# Mutating a minibinder against a GCN5 family N-acetyltransferase

The target is a GCN5 family N-acetyltransferase from Gammaproteobacteria.

Target sequence: MYTVTDIAPTDAEFTALIAALDAWQETLYPAESNHLLDLSQLPPQTVIALVIRSAQGEAVGCGAIVLSEEGFGEMKRVYIDPQHRGQQLGEKLLAALEAKARQRDCHTLRLETGIHQHAAITLYTRNGYQTRCAFAPYQPDPLSVFMEKPLFADLRSAAL

Starting binder: GEEERRRRAIARLRLNVAAIRVVIVRLYEARRGTPKGESYRRAIEELDRLAALIGVISPEEVRRRLREFLLRALELMGEDGVLFTR

A model of the two together, with the target as the first chain:
């Protein structure tokens, strides 16, 4: 049984997973296309960080949200150890992140990922994320895919 | 200076190769005895040959070859490959 829990962005298990992700990221994409943010240096109240643990307690995946003004959140540092793929952990992590975002009154989750991350793009697409243009502070980048998902029903645009 | 930046680039390449190698070795072990496992074995050998060039040729050229290697590795892995978002 896999569990998803809160974790401090400074926690050694979280930073080890980030280091594994960064090794791939820094190698696949040029430096100007990398948007590697140090979550531990952000105001703690703006960061939601989650870890997935195996039944044996091993940290095998992670994800974070950086909350911004006006009810937006950006998913960052989503990573699942390849050895533990095939257990629907991406879906489990995404559901937990979205629940945390809703609890913080985040109405829209956004993300940026590399064009070569086909598994991630497939996961987000089948879970209701749609491609969009770059959002601040990003510039358009041919190596980047930008996506977003509204987390609440769009009652503002519908007649009551 | 330039020499210090080059040494940092070399050190970073070594760290990144080590982290990538751990992942591919785990995939190899999970698929031992299969055609995909043999492909991972060959990938590990190719990665080790690239790692031997760190400090021998320019860091930019190593990074370029390593990127091409990783693109092939991601294709080999398929849908169950590395899942990440920046």

Every structure and outcome here is a computed prediction, and none comes from an experiment.

## L83V and F84M

What happens when L83V and F84M alter the binder's terminal strand? Leu83 touches the target's Ile80, Ala120 and Leu123, while Phe84 contacts a patch including Leu21, Trp24 and Tyr79.

The mutant is predicted to bind much more tightly and becomes the current lead. Val83 keeps the backbone pairing with target Ile80, and Met84 still reaches Leu21, Trp24 and Tyr79. Smaller hydrophobic side chains may seat the strand better, though neither mutation is tested alone.

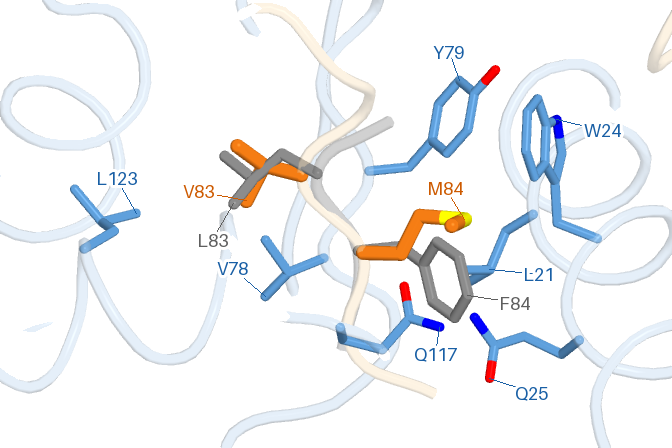
F84M and L83V near target Trp24, Tyr79 and Leu123, with old side chains gray, new ones orange and target residues blue. Dashes in these pictures mark polar contacts in a single prediction; the discussion ignores those that don't recur across predictions.

## A30K and L74H

How do A30K and L74H fare? Ala30 has no lasting target contact, while Leu74, in the binder's third helix, meets the target's Trp24, Leu28 and His116.

Predicted binding is much weaker. Lys30 adds hydrogen bonds to the target's backbone, but His74 loses target His116. A rigid ring may fit poorly here.

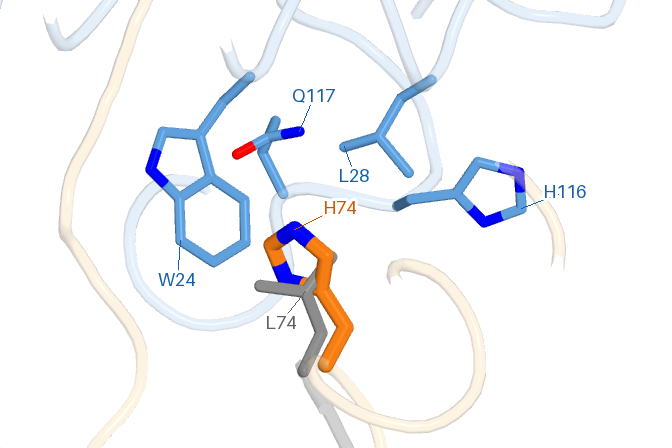
L74H beside target Trp24, Leu28 and His116.

## R63D, E75L and R86D

What follows from R63D, E75L and R86D? Arg63 hydrogen-bonds to the target's backbone, Glu75 grazes its His118, and the terminal Arg86 forms a salt bridge with its Glu112.

This mutant is far inferior by the score. Asp63 and Leu75 make no regular contact, and Asp86 puts a negative charge near target Glu112, probably replacing attraction with repulsion.

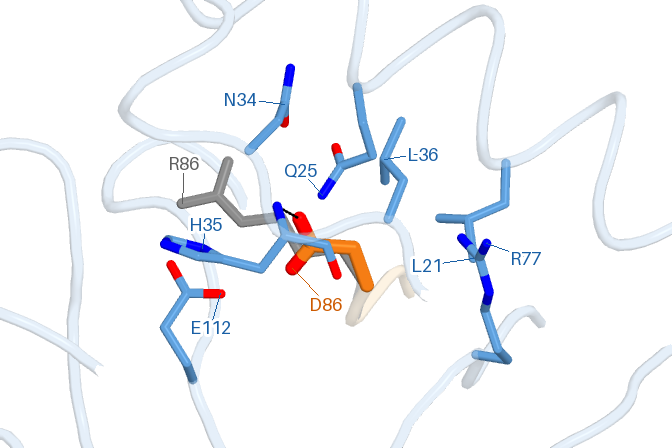
R86D near target Gln25, His35 and Glu112.

## L74Y and V83Y

What do L74Y and V83Y do, given that Leu74 lies against the target's Trp24 and Val83 against its Ile80 and Ala120?

The mutant is predicted to bind far more weakly. It has no reliable placement on the target, so crowding by the tyrosines is only a guess.

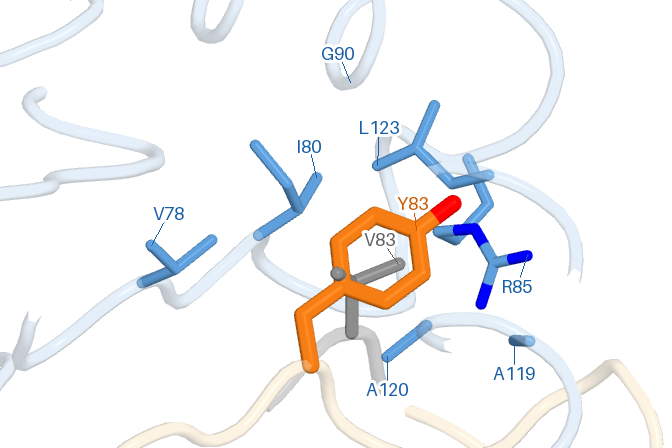
V83Y near target Ile80, Ala120 and Leu123.

## R26H, L66N and L70E

What about R26H, L66N and L70E? Arg26 pairs with the target's Asp81, Leu66 touches its Thr27, and Leu70 covers its Trp24, Thr27 and Leu28.

The result is far inferior by the score, with an uncertain binding position. Burying a charged Glu70 against that largely nonpolar patch could be costly.

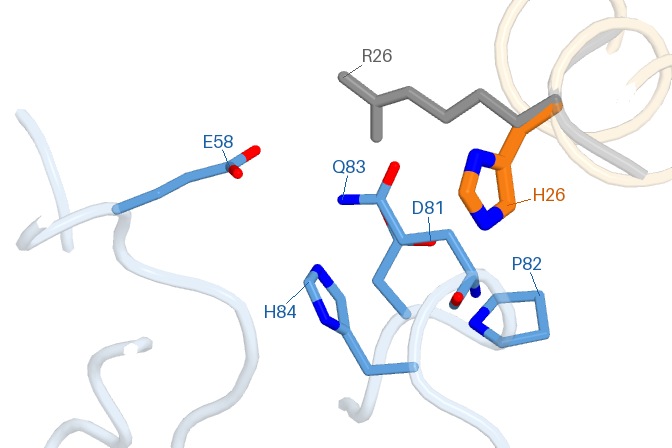
R26H laid onto the earlier design's pose, near target Asp81 and Gln83.

## G81S and V83L

Where do G81S and V83L take the design? The loop residue Gly81 brushes the target's Pro82, and Val83 rests on its Ile80 and Ala120.

Predicted binding weakens sharply. Yet Ser81 gains a backbone hydrogen bond to target Arg85, and Leu83 regains Leu123, so the contacts do not explain the loss.

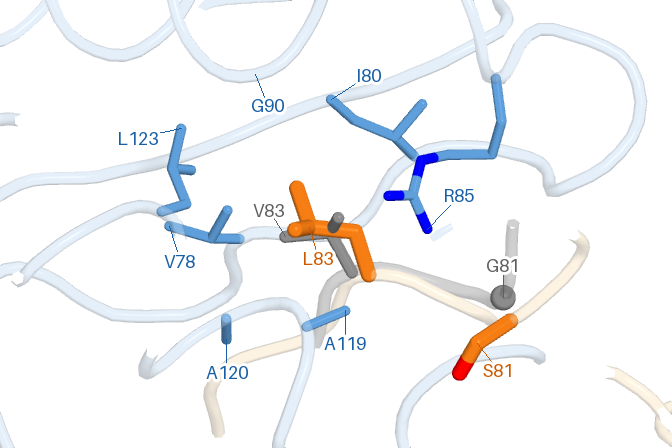
V83L and G81S near target Ile80, Arg85 and Leu123.

## L74F and R86Q

How does pairing L74F with R86Q turn out? Leu74 touches the target's Trp24, Leu28 and His116, while Arg86 bonds to its Ser33, Asn34, Glu112 and Ser144.

The pair is predicted to bind much more weakly. Phe74 loses target His116, and Gln86 keeps a hydrogen bond to Glu112 but cannot form a salt bridge. Either change could be responsible.

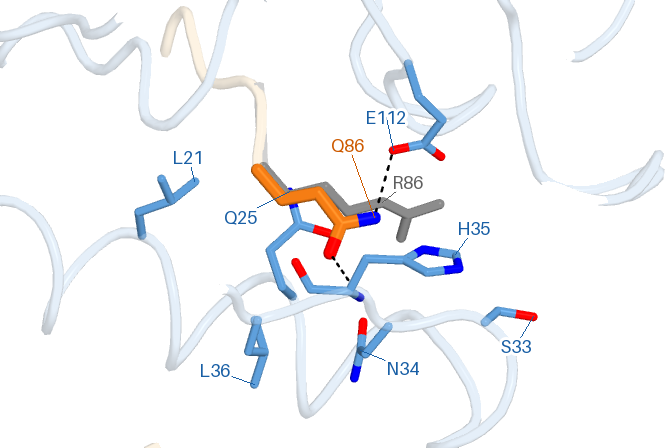
R86Q near target Gln25, His35 and Glu112.

## L66M and L74Q

What comes of L66M and L74Q, where Leu66 meets the target's Thr27 and Leu74 sits among its Trp24, Leu28 and His116?

This mutant is superior by the score and becomes the current lead. Met66 keeps the same contact, while Gln74 hydrogen-bonds to target Trp24 and the His116 backbone. A flexible amide may satisfy polar groups that leucine merely covers, although Met66 could also contribute.

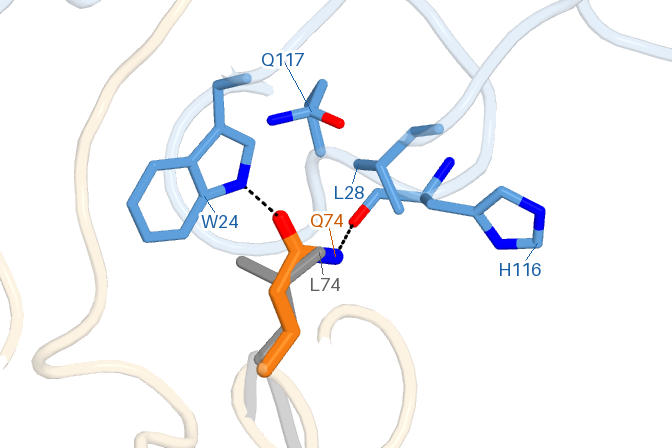
L74Q among target Trp24, His116 and Gln117.

## N16S and L71H

What is the effect of N16S and L71H? Asn16, in the binder's first helix, touches the target's Ala23 and hydrogen-bonds to its Glu26. Leu71 contacts target Leu28 and His116.

Predicted binding is far weaker, and the complex is poorly defined. Losing leucine's nonpolar contact is one possible cause.

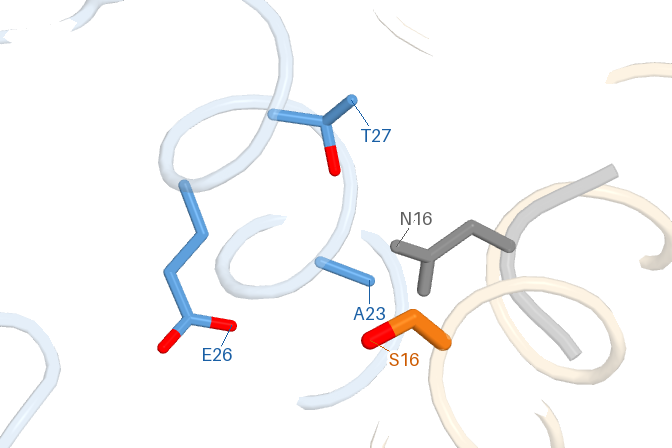
N16S near target Ala23, Glu26 and Thr27.

## N16F, V23L and G78D

How do N16F, V23L and G78D compare? Asn16 bonds to the target's Glu26, Val23 touches its Trp24 and Pro82, and Gly78 has no consistent partner.

The mutant is predicted to bind more tightly and takes over as the current lead. Phe16 lies against target Ala23 and Glu26, Leu23 reaches Trp24 and Tyr79, and Asp78 touches His118 and hydrogen-bonds to the Ala119 backbone. These gains may outweigh the lost salt bridge between binder Arg26 and target Asp81.

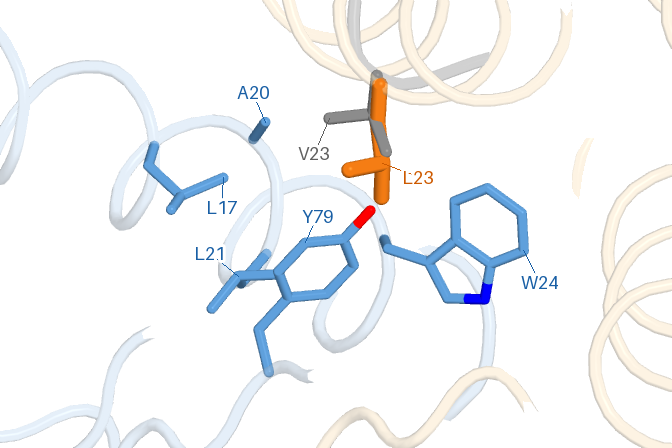
V23L near target Trp24 and Tyr79, with the old binder laid onto the new pose.

## A30V and D78F

What changes with A30V and D78F? Ala30 skims the target's Asp81 and Gln83, while Asp78 engages its His118 and Ala119.

The mutant is far inferior by the score and has no dependable pose. Phenylalanine cannot make aspartate's side-chain hydrogen bonds, which may matter here.

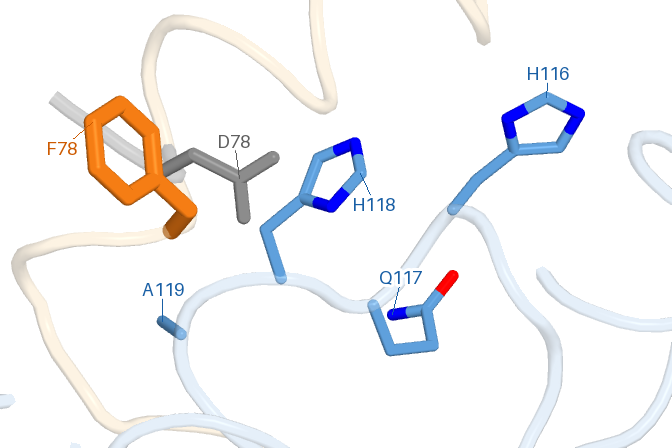
D78F laid onto the earlier design's pose, near target His118 and Ala119.

## R31D, R63L and Q74A

How does the binder respond to R31D, R63L and Q74A? Arg31 forms a salt bridge with the target's Asp81, Arg63 grazes its Glu26, and Gln74 hydrogen-bonds to its Trp24 and Gln117.

It is predicted to bind much more weakly, in no clear orientation. Asp31 might repel target Asp81, and Ala74 lacks the bonding amide.

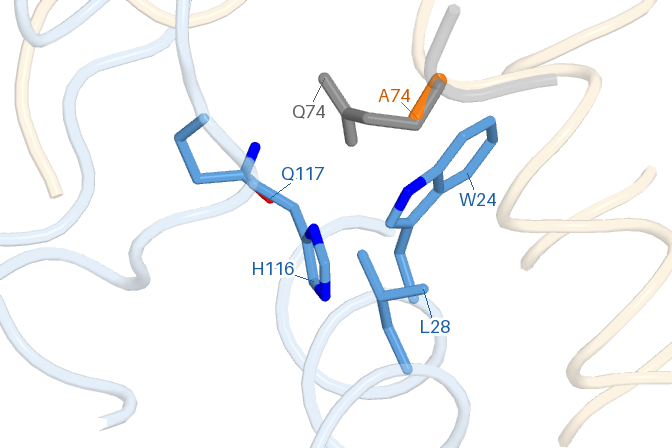
Q74A laid onto the earlier design's pose, near target Trp24 and Gln117.

## I20V and M84D

What results from I20V and M84D, when Ile20 touches the target's Ala23 and Trp24, and Met84 its Leu21 and Trp24?

By the score, the mutant is far inferior. Val20 keeps both partners, whereas Asp84 gains a hydrogen bond to target Gln25 but leaves Trp24. A charge probably suits this hydrophobic spot poorly.

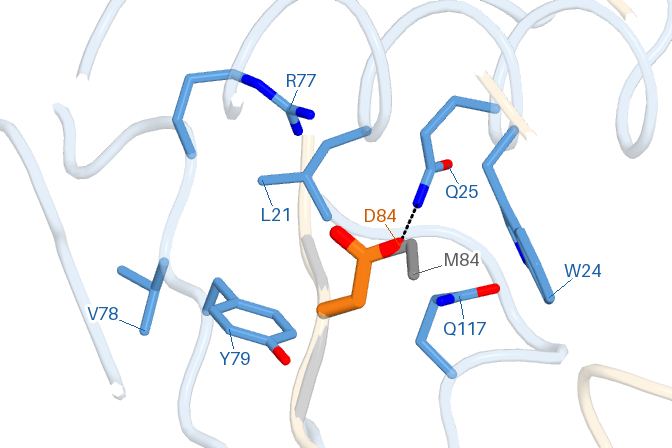
M84D near target Leu21, Trp24 and Gln25.

## I24V and R31Q

What do I24V and R31Q bring? Ile24 rests against the target's Trp24, and Arg31 pairs with its Asp81.

Predicted binding becomes much weaker. Val24 still touches target Trp24, while Gln31 meets Pro82 and forms no salt bridge. Binder Arg26 picks up Asp81, apparently without compensating.

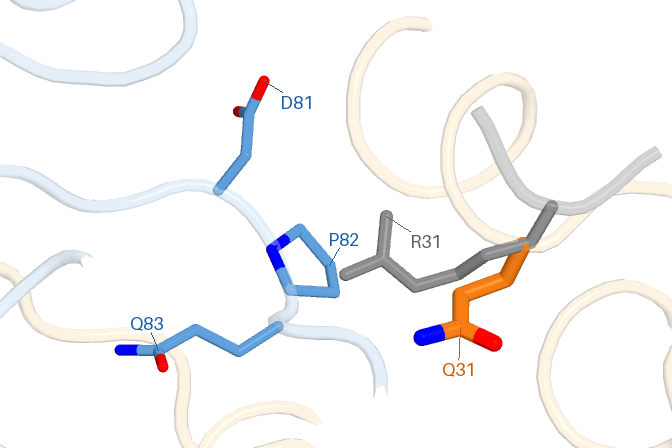
R31Q near target Asp81 and Pro82.

## L27I, V83T and R86Y

How do L27I, V83T and R86Y perform? Leu27 touches the target's Asp81, Val83 nestles among its Ile80, Ala119, Ala120 and Leu123, and Arg86 pairs with its Glu112.

This mutant is inferior by the score. Ile27 makes only faint contact, Thr83 retains packing only with target Ala120, and Tyr86 moves from Glu112 toward Trp24 and Gln117. Each loss plausibly contributes.

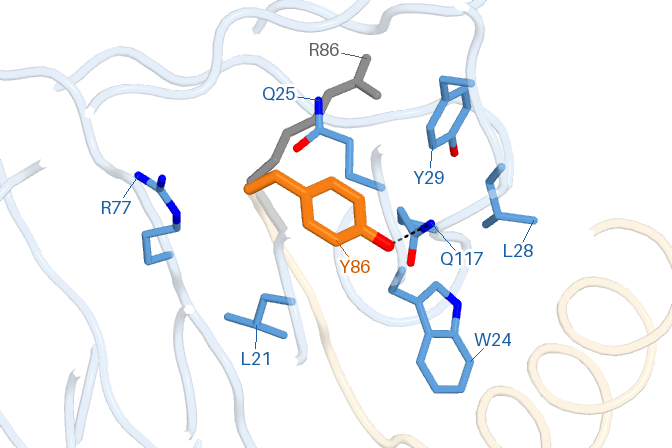
R86Y near target Trp24, Gln25 and Gln117.

## R12K and V83F

What happens with R12K and V83F? Arg12 forms a salt bridge with the target's Glu26, and Val83 pairs through its backbone with target Ile80.

The mutant is predicted to bind far more weakly. Lys12 hardly reaches Glu26. Phe83 loses the pairing and takes up target Leu21, Trp24 and Tyr79, suggesting that its bulk shifts the strand.

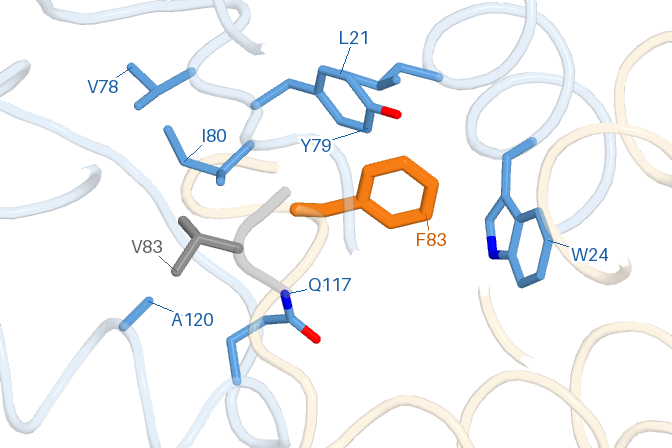
V83F near target Trp24, Tyr79 and Ile80.

## F16N, D78N and T85S

What follows F16N, D78N and T85S? Phe16 touches the target's Ala23 and Glu26, Asp78 bonds to its Ala119 backbone, and Thr85 pairs with its Val78.

Predicted binding is tighter, making this the current lead. Asn16 keeps target Ala23, and Asn78 hydrogen-bonds to the backbone of His116, His118 and Ala119. Ser85 pairs with target Arg77 and Val78 and bonds to Thr113 and Tyr124. The richer polar network probably helps, though no mutation is isolated.

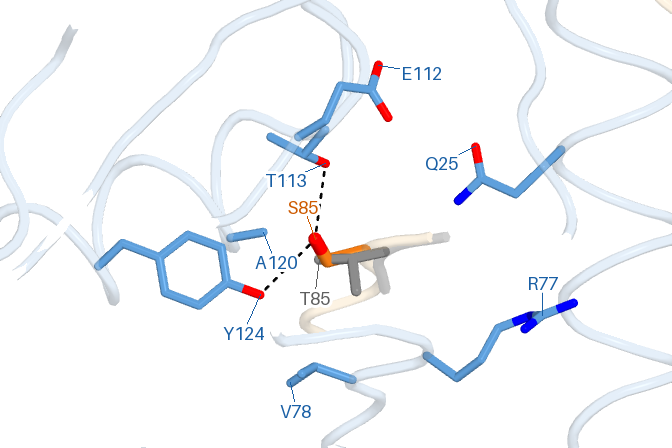
T85S near target Val78, Thr113 and Tyr124.

## R31G, S85L and R86Q

How do R31G, S85L and R86Q fare? Arg31 and Arg86 pair with the target's Asp81 and Glu112 respectively, and Ser85 bonds to its Thr113 and Tyr124.

The mutant is far inferior by the score. Leu85 packs widely, but both salt bridges and the serine's side-chain hydrogen bonds disappear, which likely outweighs that gain.

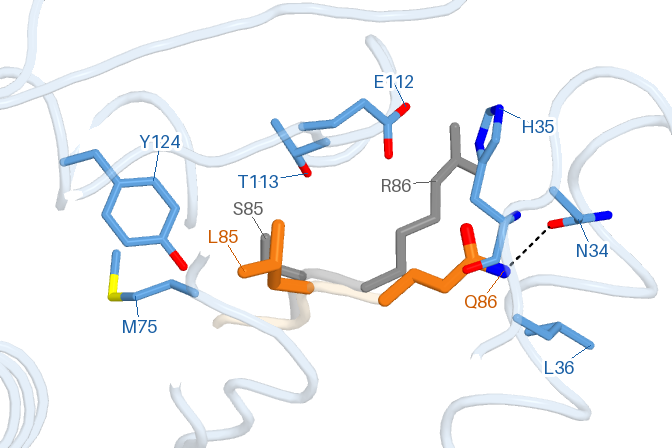
R86Q and S85L near target Leu36, Glu112 and Tyr124.

## What the target wants from a binder

The best design overall carries L83V, F84M, L66M, L74Q, V23L, G78N and T85S, with position 16 back to asparagine. It is predicted to bind much more tightly than the starting binder.

Final binder: GEEERRRRAIARLRLNVAAIRVLIVRLYEARRGTPKGESYRRAIEELDRLAALIGVISPEEVRRRMREFLLRAQELMNEDGVVMSR

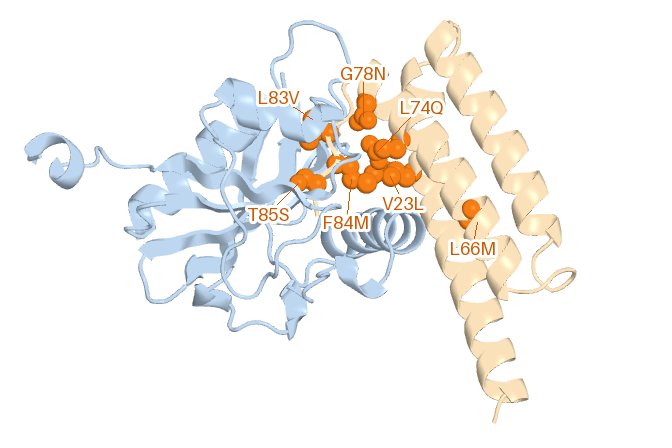
The whole final complex, with the target pale blue, the binder pale orange and side chains that differ from the start as orange spheres.

The predictions favor a binder strand that pairs with the target's Arg77, Val78 and Ile80, carrying compact valine at 83, flexible hydrophobic methionine at 84 and a small hydroxyl at 85. They also favor nonpolar helix residues at 20, 23, 24, 70 and 71 around target Trp24 and Leu28. Amides at binder positions 74 and 78 suit the target's His116 to Ala119 stretch, while arginines at 31 and 86 complement its Asp81 and Glu112.

The predictions disfavor rings at binder positions 74, 78 and 83, acids at 70 and 84, and replacing either of those arginines. Because every mutant combines mutations, these individual preferences remain inferences.